Designing a minibinder against bacterial acylphosphatase

The target is a bacterial acylphosphatase, a small enzyme that hydrolyses acyl phosphates. The site comprises a loop carrying a tryptophan, the helix that follows it, and the tyrosine at the end of the chain.

Target sequence: MQIKDNEGGQGGLLKALHIKVAGRVQGVWFRAGTQKAAQDLDLAGWVRNMPDGAVEIHIQGEKTSVDRLLSWCYHGSCGARVDKVDFNETEVDPLLKGFSIRY

Starting minibinder, 85 residues: MSLEEQAFEAIASFGRFMAANFPSLGPVERAIDRLVRQYKRGEKTVQQLGRALIRLVREVMKLANGRQRRQLRAIIRRFERVANA

Modelled complex:
């Protein structure tokens, strides 16, 4: 499926999101789940645990795939209880390759 | 690929295995986090990190079935390459 932009070409529109996930999301392999989901969707970015107990994500790539990762965050890993997902669009970081866990 | 990169790729494989097979073992995730922090603070070399992770994987193997043990042995071999470098 092709989606045109102003330049006429389609191959996937790029999108980046900053996401914060609140709830019981640390100690339940949320970061590992995020990484697997991102890798399966061919997305770049990173995920980290925040001191307040939340998980912070930067995700970038093809728009549909980014939106699918966001949808995954509402459910999370098997043991997670997701209470809130906050997100906003941000800029693509062209230096990021692959998807990593930041410790 | 550097030893550090090899170590973190193996950690990622172990985390994916744990999320799929033993999601309730949150203490293992916290142990990984502690070991990585020790390495980043310079309290451990990357080889020492690899050895500590092997011990952690072996504790999980005690709970694993035959299929899971094969996957965990492959993960151990990755950490062994780091530990013995």
């Amino acid at each position: 499926m092709q989606i045109k932009d102003n330049e006429g070409g389609q191959g996937g529109l790029l999108k980046a999101l900053h996401i914060k996930v609140a709830g019981r999301v640390q100690g339940v392999w949320f970061r590992a789940g995020t990484q697997k989901a991102a890798q399966d969707l061919d997305l770049a970015g990173w995920v980290r645990n925040m001191p307040d107990g939340a998980v912070e994500i930067h995700i970038q790539g093809e728009k549909t795939s980014v939106d699918r990762l966001l949808s995954w965050c509402y459910h999370g890993s098997c043991g997670a209880r997701v209470d809130k997902v906050d997100f906003n669009e941000t800029e693509v970081d062209p230096l990021l390759k692959g998807f990593s866990i930041r410790y | 690929m550097s030893l550090e990169e090899q170590a973190f790729e193996a950690i990622a494989s172990f985390g994916r295995f744990m999320a799929a097979n033993f999601p309730s073992l949150g203490p293992v995730e916290r142990a990984i986090d502690r070991l990585v922090r020790q390495y980043k603070r310079g309290e451990k070399t990357v080889q020492q990190l690899g050895r500590a992770l092997i011990r952690l994987v072996r504790e999980v193997m005690k709970l694993a079935n035959g299929r899971q043990r094969r996957q965990l042995r492959a993960i151990i071999r990755r950490f062994e390459r780091v530990a013995n470098a």

All structures and binding outcomes here are computed, and none has been checked by experiment.

The starting binder uses two helices and their connecting loop. Its Met18, Ala19, Val28 and Ile32 gather around target Trp29, while its Phe8, Asp33 and Val36 lie against target Tyr103. Binder Glu29 hydrogen-bonds to the backbone of target Gly27, Val28 and Trp29, and both it and Asp33 form salt bridges with target Arg31. Each step mutates the best design so far, called the reference, and is compared with it.

1. Introduce Ile11Trp and what you get is a steep decline in predicted binding. Binder Ile11 only grazes target Tyr103, and with tryptophan there the binder has no reliable modelled placement on the target. The likely reading is that there is too little room beside the tyrosine for an indole ring. The starting design remains the reference.

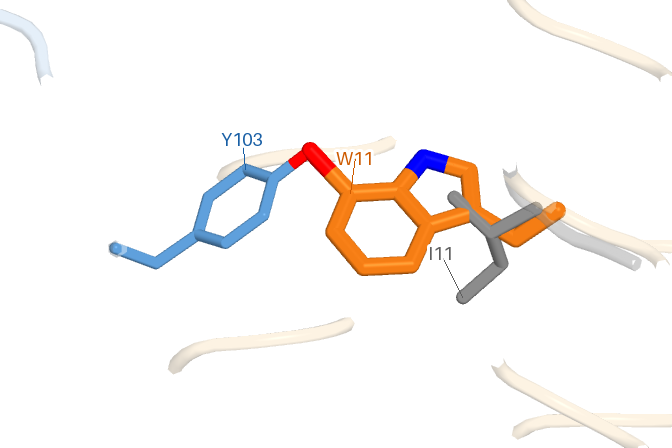
Ile11Trp beside target Tyr103, with the old side chain in gray, the new one in orange and the target in blue. Dashes in these pictures mark polar contacts in a single prediction; some don't hold up in repeat predictions, and the text doesn't count them.

2. Basically, Met18Leu pushes predicted binding sharply downward. Binder Met18 rests against target Trp29, whereas the leucine variant yields no convincing complex and is dropped. Both side chains are hydrophobic, so shape is probably the issue: flexible, unbranched methionine can follow a ring surface in ways that leucine cannot.

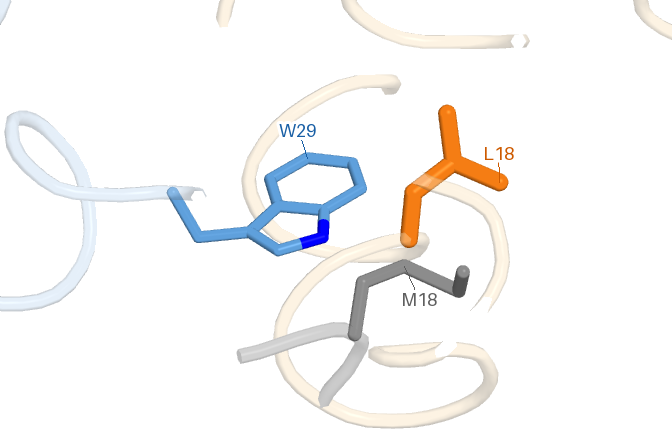
Met18Leu next to target Trp29.

3. Here is how the Met18Trp variant fares: it is predicted to bind far worse. No dependable arrangement replaces the methionine's contact with target Trp29. With both a branched and an aromatic substitute faring badly, this spot appears to need a slender chain, and Met18 stays.

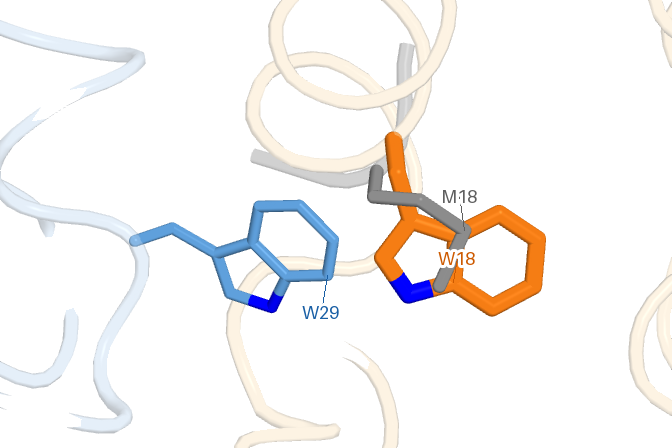
Met18Trp with target Trp29 alongside.

4. After Ala19Phe, Phe22Leu, Glu29Lys and Ile32Ser, the binder shows a large loss in computed affinity relative to the reference. All four original residues touch target Trp29, Phe22 only lightly, and the variant cannot be placed with confidence. Crowding at position 19, lost hydrophobic surface at 32 and charge reversal at 29 could each contribute. None is kept.

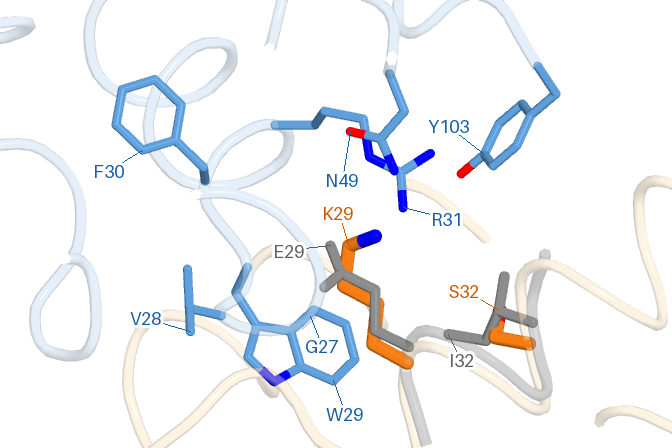
Glu29Lys and Ile32Ser laid onto the reference pose, near target Trp29, Arg31 and Tyr103.

5. Should Ile11Gly, Arg16Leu, Phe22Met and Glu29Lys be made, recognition of the target is expected to deteriorate severely. In the reference, binder Arg16 leans on target Lys36 and hydrogen-bonds to target Gln39, while binder Ile11 and Phe22 make only glancing contacts. The variant finds no credible binding position and is discarded. The recurring Glu29Lys is a suspect, although glycine could also loosen the first helix.

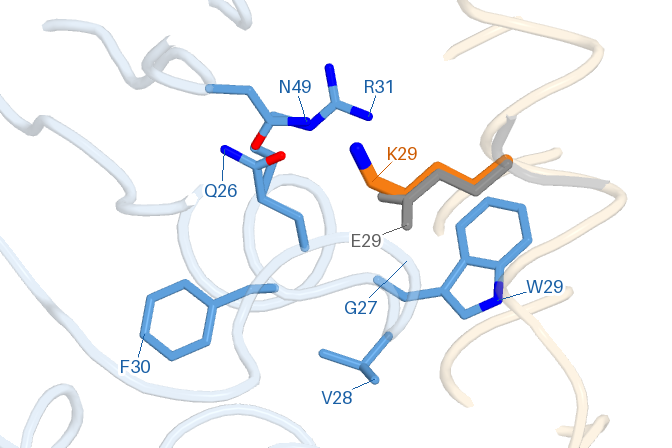
Glu29Lys from this variant, superimposed on the reference pose by target Gly27, Trp29 and Arg31.

6. Introduce Glu29Lys alone and the result is a large decline in predicted binding, with no well-defined complex. A carboxylate suits the backbone NH groups of the target loop and the positive charge of target Arg31. Lysine cannot accept those hydrogen bonds and would repel the arginine. This mutation is damaging enough to account for the previous two steps, though that does not clear its companions.

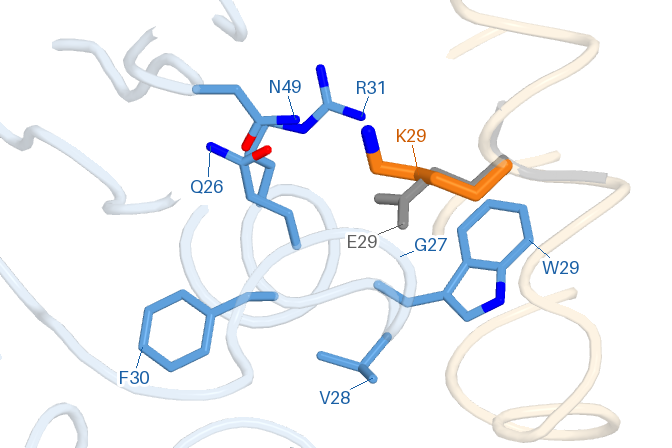
The single mutation Glu29Lys on the reference pose, with target Gly27, Val28, Trp29 and Arg31.

7. In essence, Phe8Pro, Pro23Ile, Glu29Leu and Asp33Gln together drive modelled binding far down. The reference has binder Phe8 against target Tyr103, binder Pro23 against target Cys78, and both acids paired with target Arg31. The variant has no trustworthy placement and is set aside. Losing both charges is a plausible cause, as is putting a proline into the first helix.

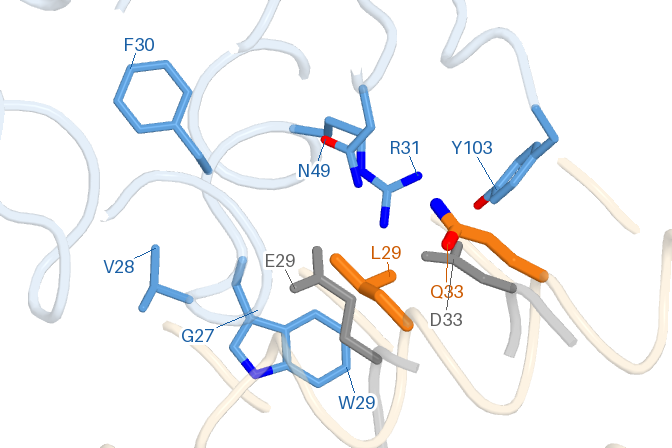
Glu29Leu and Asp33Gln overlaid on the reference pose, near target Trp29, Arg31 and Tyr103.

8. The story with the Glu29Gln variant is that it is predicted to bind far worse. Glutamine still lies against target Gly27 and Trp29, but of the backbone hydrogen bonds it keeps only the one to Gly27, and the salt bridge to target Arg31 becomes a hydrogen bond. A backbone hydrogen bond to target Trp29 also moves from binder Leu25 to Pro23. Since glutamine is nearly the same shape as glutamate, the carboxylate itself seems to be what matters. Glu29 stays.

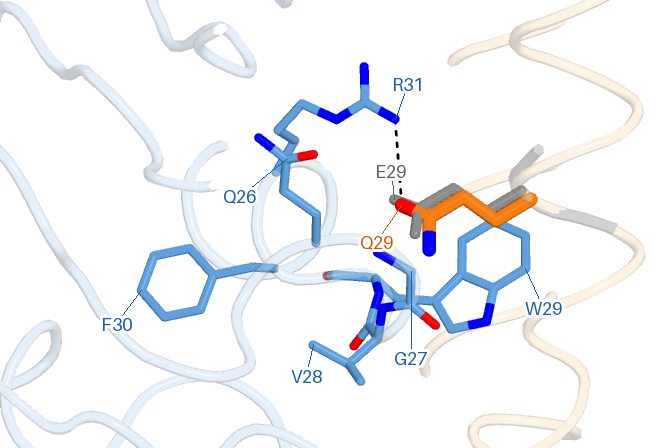
Glu29Gln beside target Gly27, Val28, Trp29 and Arg31.

9. After Asp33Trp, predicted affinity falls far below that of the reference. Binder Asp33 pairs with target Arg31 and touches target Tyr103, while the tryptophan variant settles into no clear binding mode. It presumably both removes a useful charge and overfills the space, so the aspartate is retained.

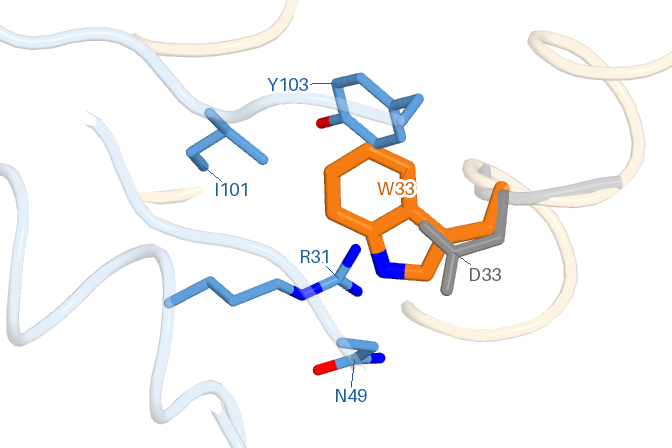
Asp33Trp placed on the reference pose among target Arg31, Asn49, Ile101 and Tyr103.

10. Should Ile32Arg be made, modelled recognition deteriorates badly. Binder Ile32 belongs to the hydrophobic cluster around target Trp29, and with arginine no reliable complex emerges. A long, charged side chain is probably costly to bury there, particularly near target Arg31. The reference is unchanged.

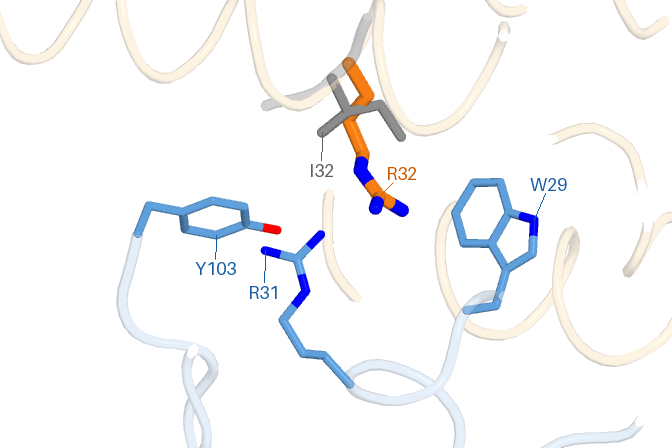
Ile32Arg laid onto the reference pose, with target Trp29, Arg31 and Tyr103.

11. Introduce Phe8Glu, Ile11Leu, Glu29Thr and Asp33Val and you get a severe decline in computed binding. The binder gives up the ring that meets target Tyr103, alters its light contact at position 11, and loses both acids facing target Arg31. The variant's placement is too uncertain to read contacts from, and it is dropped. Earlier steps point to the acids, but the effects cannot be separated here.

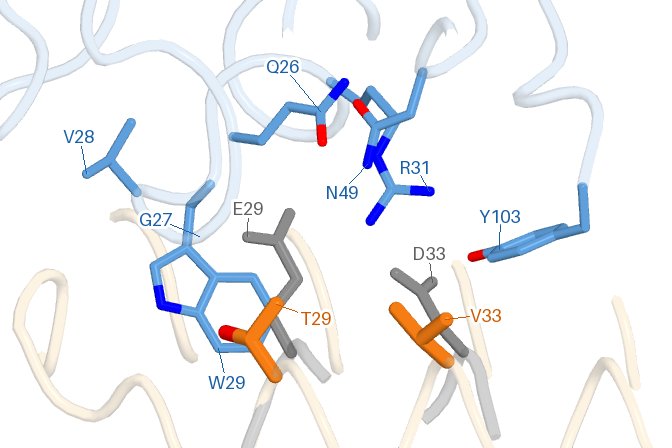
Glu29Thr and Asp33Val superimposed on the reference pose, near target Trp29, Arg31 and Tyr103.

12. Basically, Ile11Ala pushes predicted binding upward. Where isoleucine only brushes target Tyr103, the smaller alanine sits properly against it. Binder Arg16 now lies along target Gln35, and the backbone hydrogen bond to target Trp29 passes from binder Leu25 to Pro23. That same switch occurs in step 8, so it is unlikely to explain the gain alone. More probably, a methyl group lets the helix approach the tyrosine, which also fits the result with tryptophan. This variant becomes the reference.

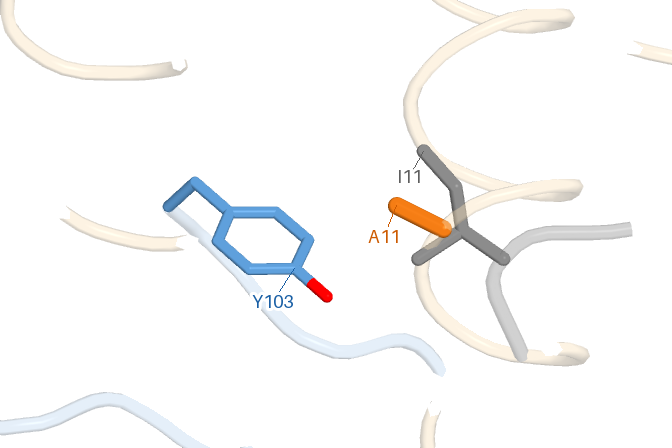
Ile11Ala next to target Tyr103.

13. As for the Gly26Gln variant, it is predicted to bind worse than the new reference. Binder Gly26, at the start of the second helix, skims target Gly27 and Trp29, whereas glutamine makes a real contact with target Val28. The contacts do not explain the loss, and glycine is kept.

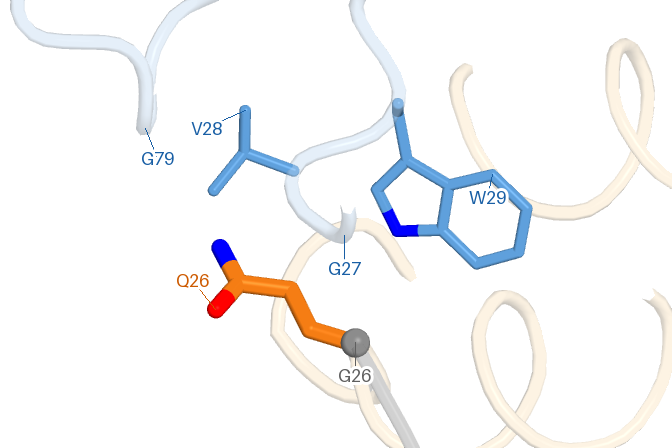
Gly26Gln with target Gly27, Val28, Trp29 and Gly79.

14. After Arg16Asn, Leu25Phe, Asp33Lys and Lys40Arg, the binder shows a large loss in expected affinity. In the reference, these binder residues respectively hydrogen-bond to target Gln35, graze target Trp29, pair with target Arg31 and bond to the backbone of target Tyr103. No convincing complex forms in the model, and the set is discarded. Asp33Lys is the most obvious suspect because it puts like charges together, but it is not tested alone.

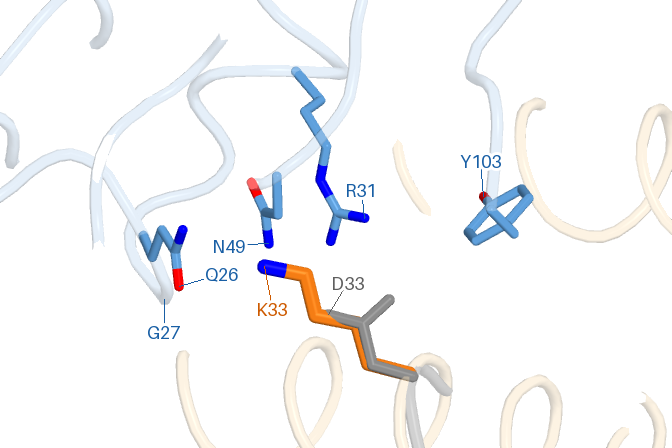
Asp33Lys overlaid on the reference pose, near target Arg31, Asn49 and Tyr103.

15. Should Arg16Ser be made, recognition is predicted to continue essentially unaltered. Binder Arg16 lies against target Gln35 and hydrogen-bonds to it, while serine scarcely reaches target Ala32. The arginine's contacts therefore seem to be worth little, as is common for polar contacts that compete with water. With no gain, the reference stands.

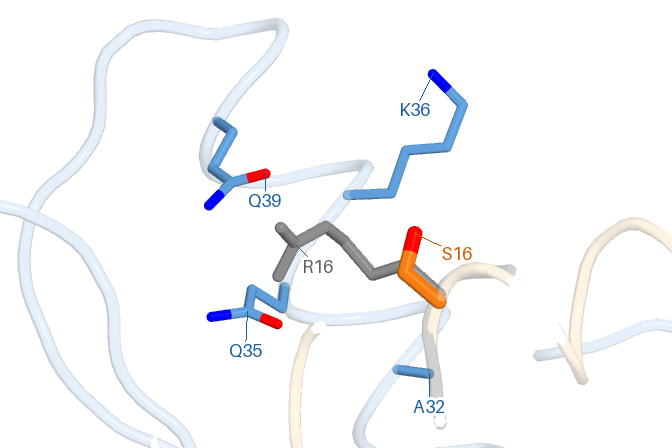
Arg16Ser facing target Ala32, Gln35, Lys36 and Gln39.

16. Introduce Phe8Ala and what follows is a large decline in predicted binding. The phenyl ring rests on target Tyr103, but alanine makes no consistent contact. Binder Lys40 loses its hydrogen bond to that tyrosine's backbone, binder Asp33 gains contact with the tyrosine, and binder Arg16 trades target Gln35 for Gln39. Removing the ring seems to let this end of the interface shift. The reference keeps Phe8.

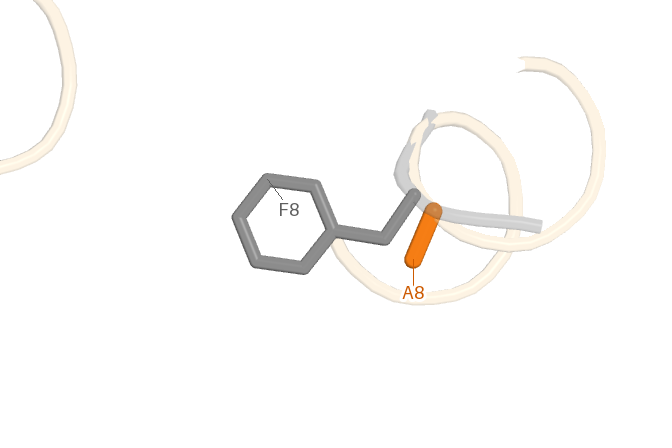
Phe8Ala, with the old binder laid onto the new pose and no target residue close enough to draw.

17. Put simply, Val36Gly sends modelled binding steeply downward. Binder Val36 supports target Tyr103, and the glycine variant has no dependable placement. Glycine removes hydrophobic surface and tends to destabilize helices, either of which could be responsible. It is not carried forward.

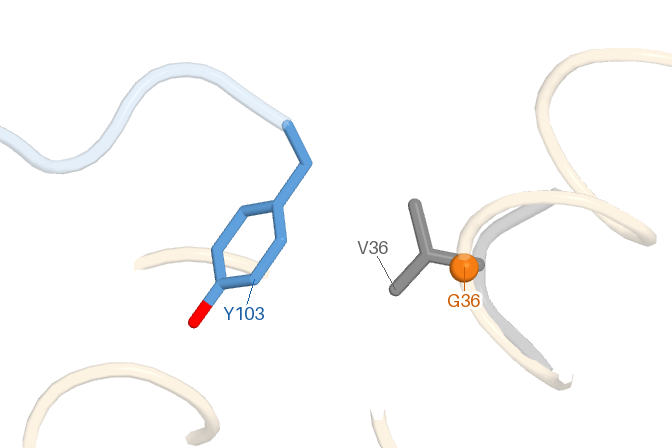
Val36Gly on the reference pose beside target Tyr103.

18. Here is the upshot for the variant with Phe8Ala, Gly15Glu, Arg16Gln and Val36Phe: it is predicted to bind better, and becomes the reference. Binder Gly15 hardly meets target Trp29 and Ala32, but glutamate lies against target Trp29, Arg31 and Tyr103, forming a salt bridge to the arginine and a hydrogen bond to the tyrosine. Binder Gln16 keeps the hydrogen bond to target Gln35 and rests on target Ala32. Binder Ala8 and Phe36 both contact target Tyr103, so the new ring may compensate for the one whose removal is so costly in step 16. Elsewhere, binder Ala12 gains contact with target Ile101 and a backbone hydrogen bond to target Tyr103. Binder Glu29 exchanges its salt bridge for a hydrogen bond to target Asn49, and binder Ile32 leaves target Trp29. Since the mutations arrive together, none can claim the gain alone.

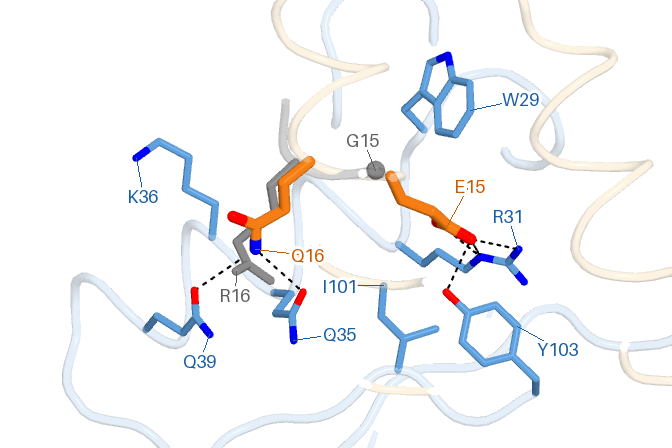
Arg16Gln and Gly15Glu with target Trp29, Arg31, Gln35 and Tyr103.

The best design overall is the one from step 18, carrying Phe8Ala, Ile11Ala, Gly15Glu, Arg16Gln and Val36Phe. It is predicted to bind far better than the starting design, and its interface is modelled with confidence.

Final sequence: MSLEEQAAEAAASFEQFMAANFPSLGPVERAIDRLFRQYKRGEKTVQQLGRALIRLVREVMKLANGRQRRQLRAIIRRFERVANA

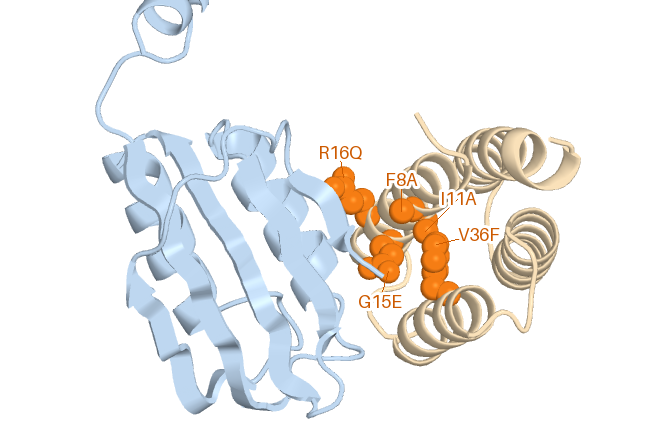
The whole final complex, with the target in pale blue, the binder in pale orange and the side chains that differ from the start as orange spheres.

The predictions favor a binder that offers acidic side chains to the target's loop and Arg31. Binder position 29 wants glutamate to engage the backbone of target Gly27, Val28 and Trp29, and even glutamine is a poor substitute. Binder Asp33 pairs with target Arg31, joined in the best design by Glu15. Around target Trp29, the models favor a close hydrophobic fit from binder Met18, Ala19 and Val28, with methionine preferred to leucine or tryptophan at 18.

Target Tyr103 is best accommodated by small residues on the binder's first helix, notably Ala11, and larger hydrophobic ones on the second, Ile32 and Phe36, with Lys40 reaching the tyrosine's backbone. An aromatic ring nearby seems useful, at binder position 8 or, in the final combination, at 36. Binder position 16 looks tolerant of other polar residues. The predictions argue against positive charge at binder positions 29 and 32 and probably 33, bulky rings at 11, 18 and 33, glutamine at 26, and cutting back 8 or 36 with nothing to take its place.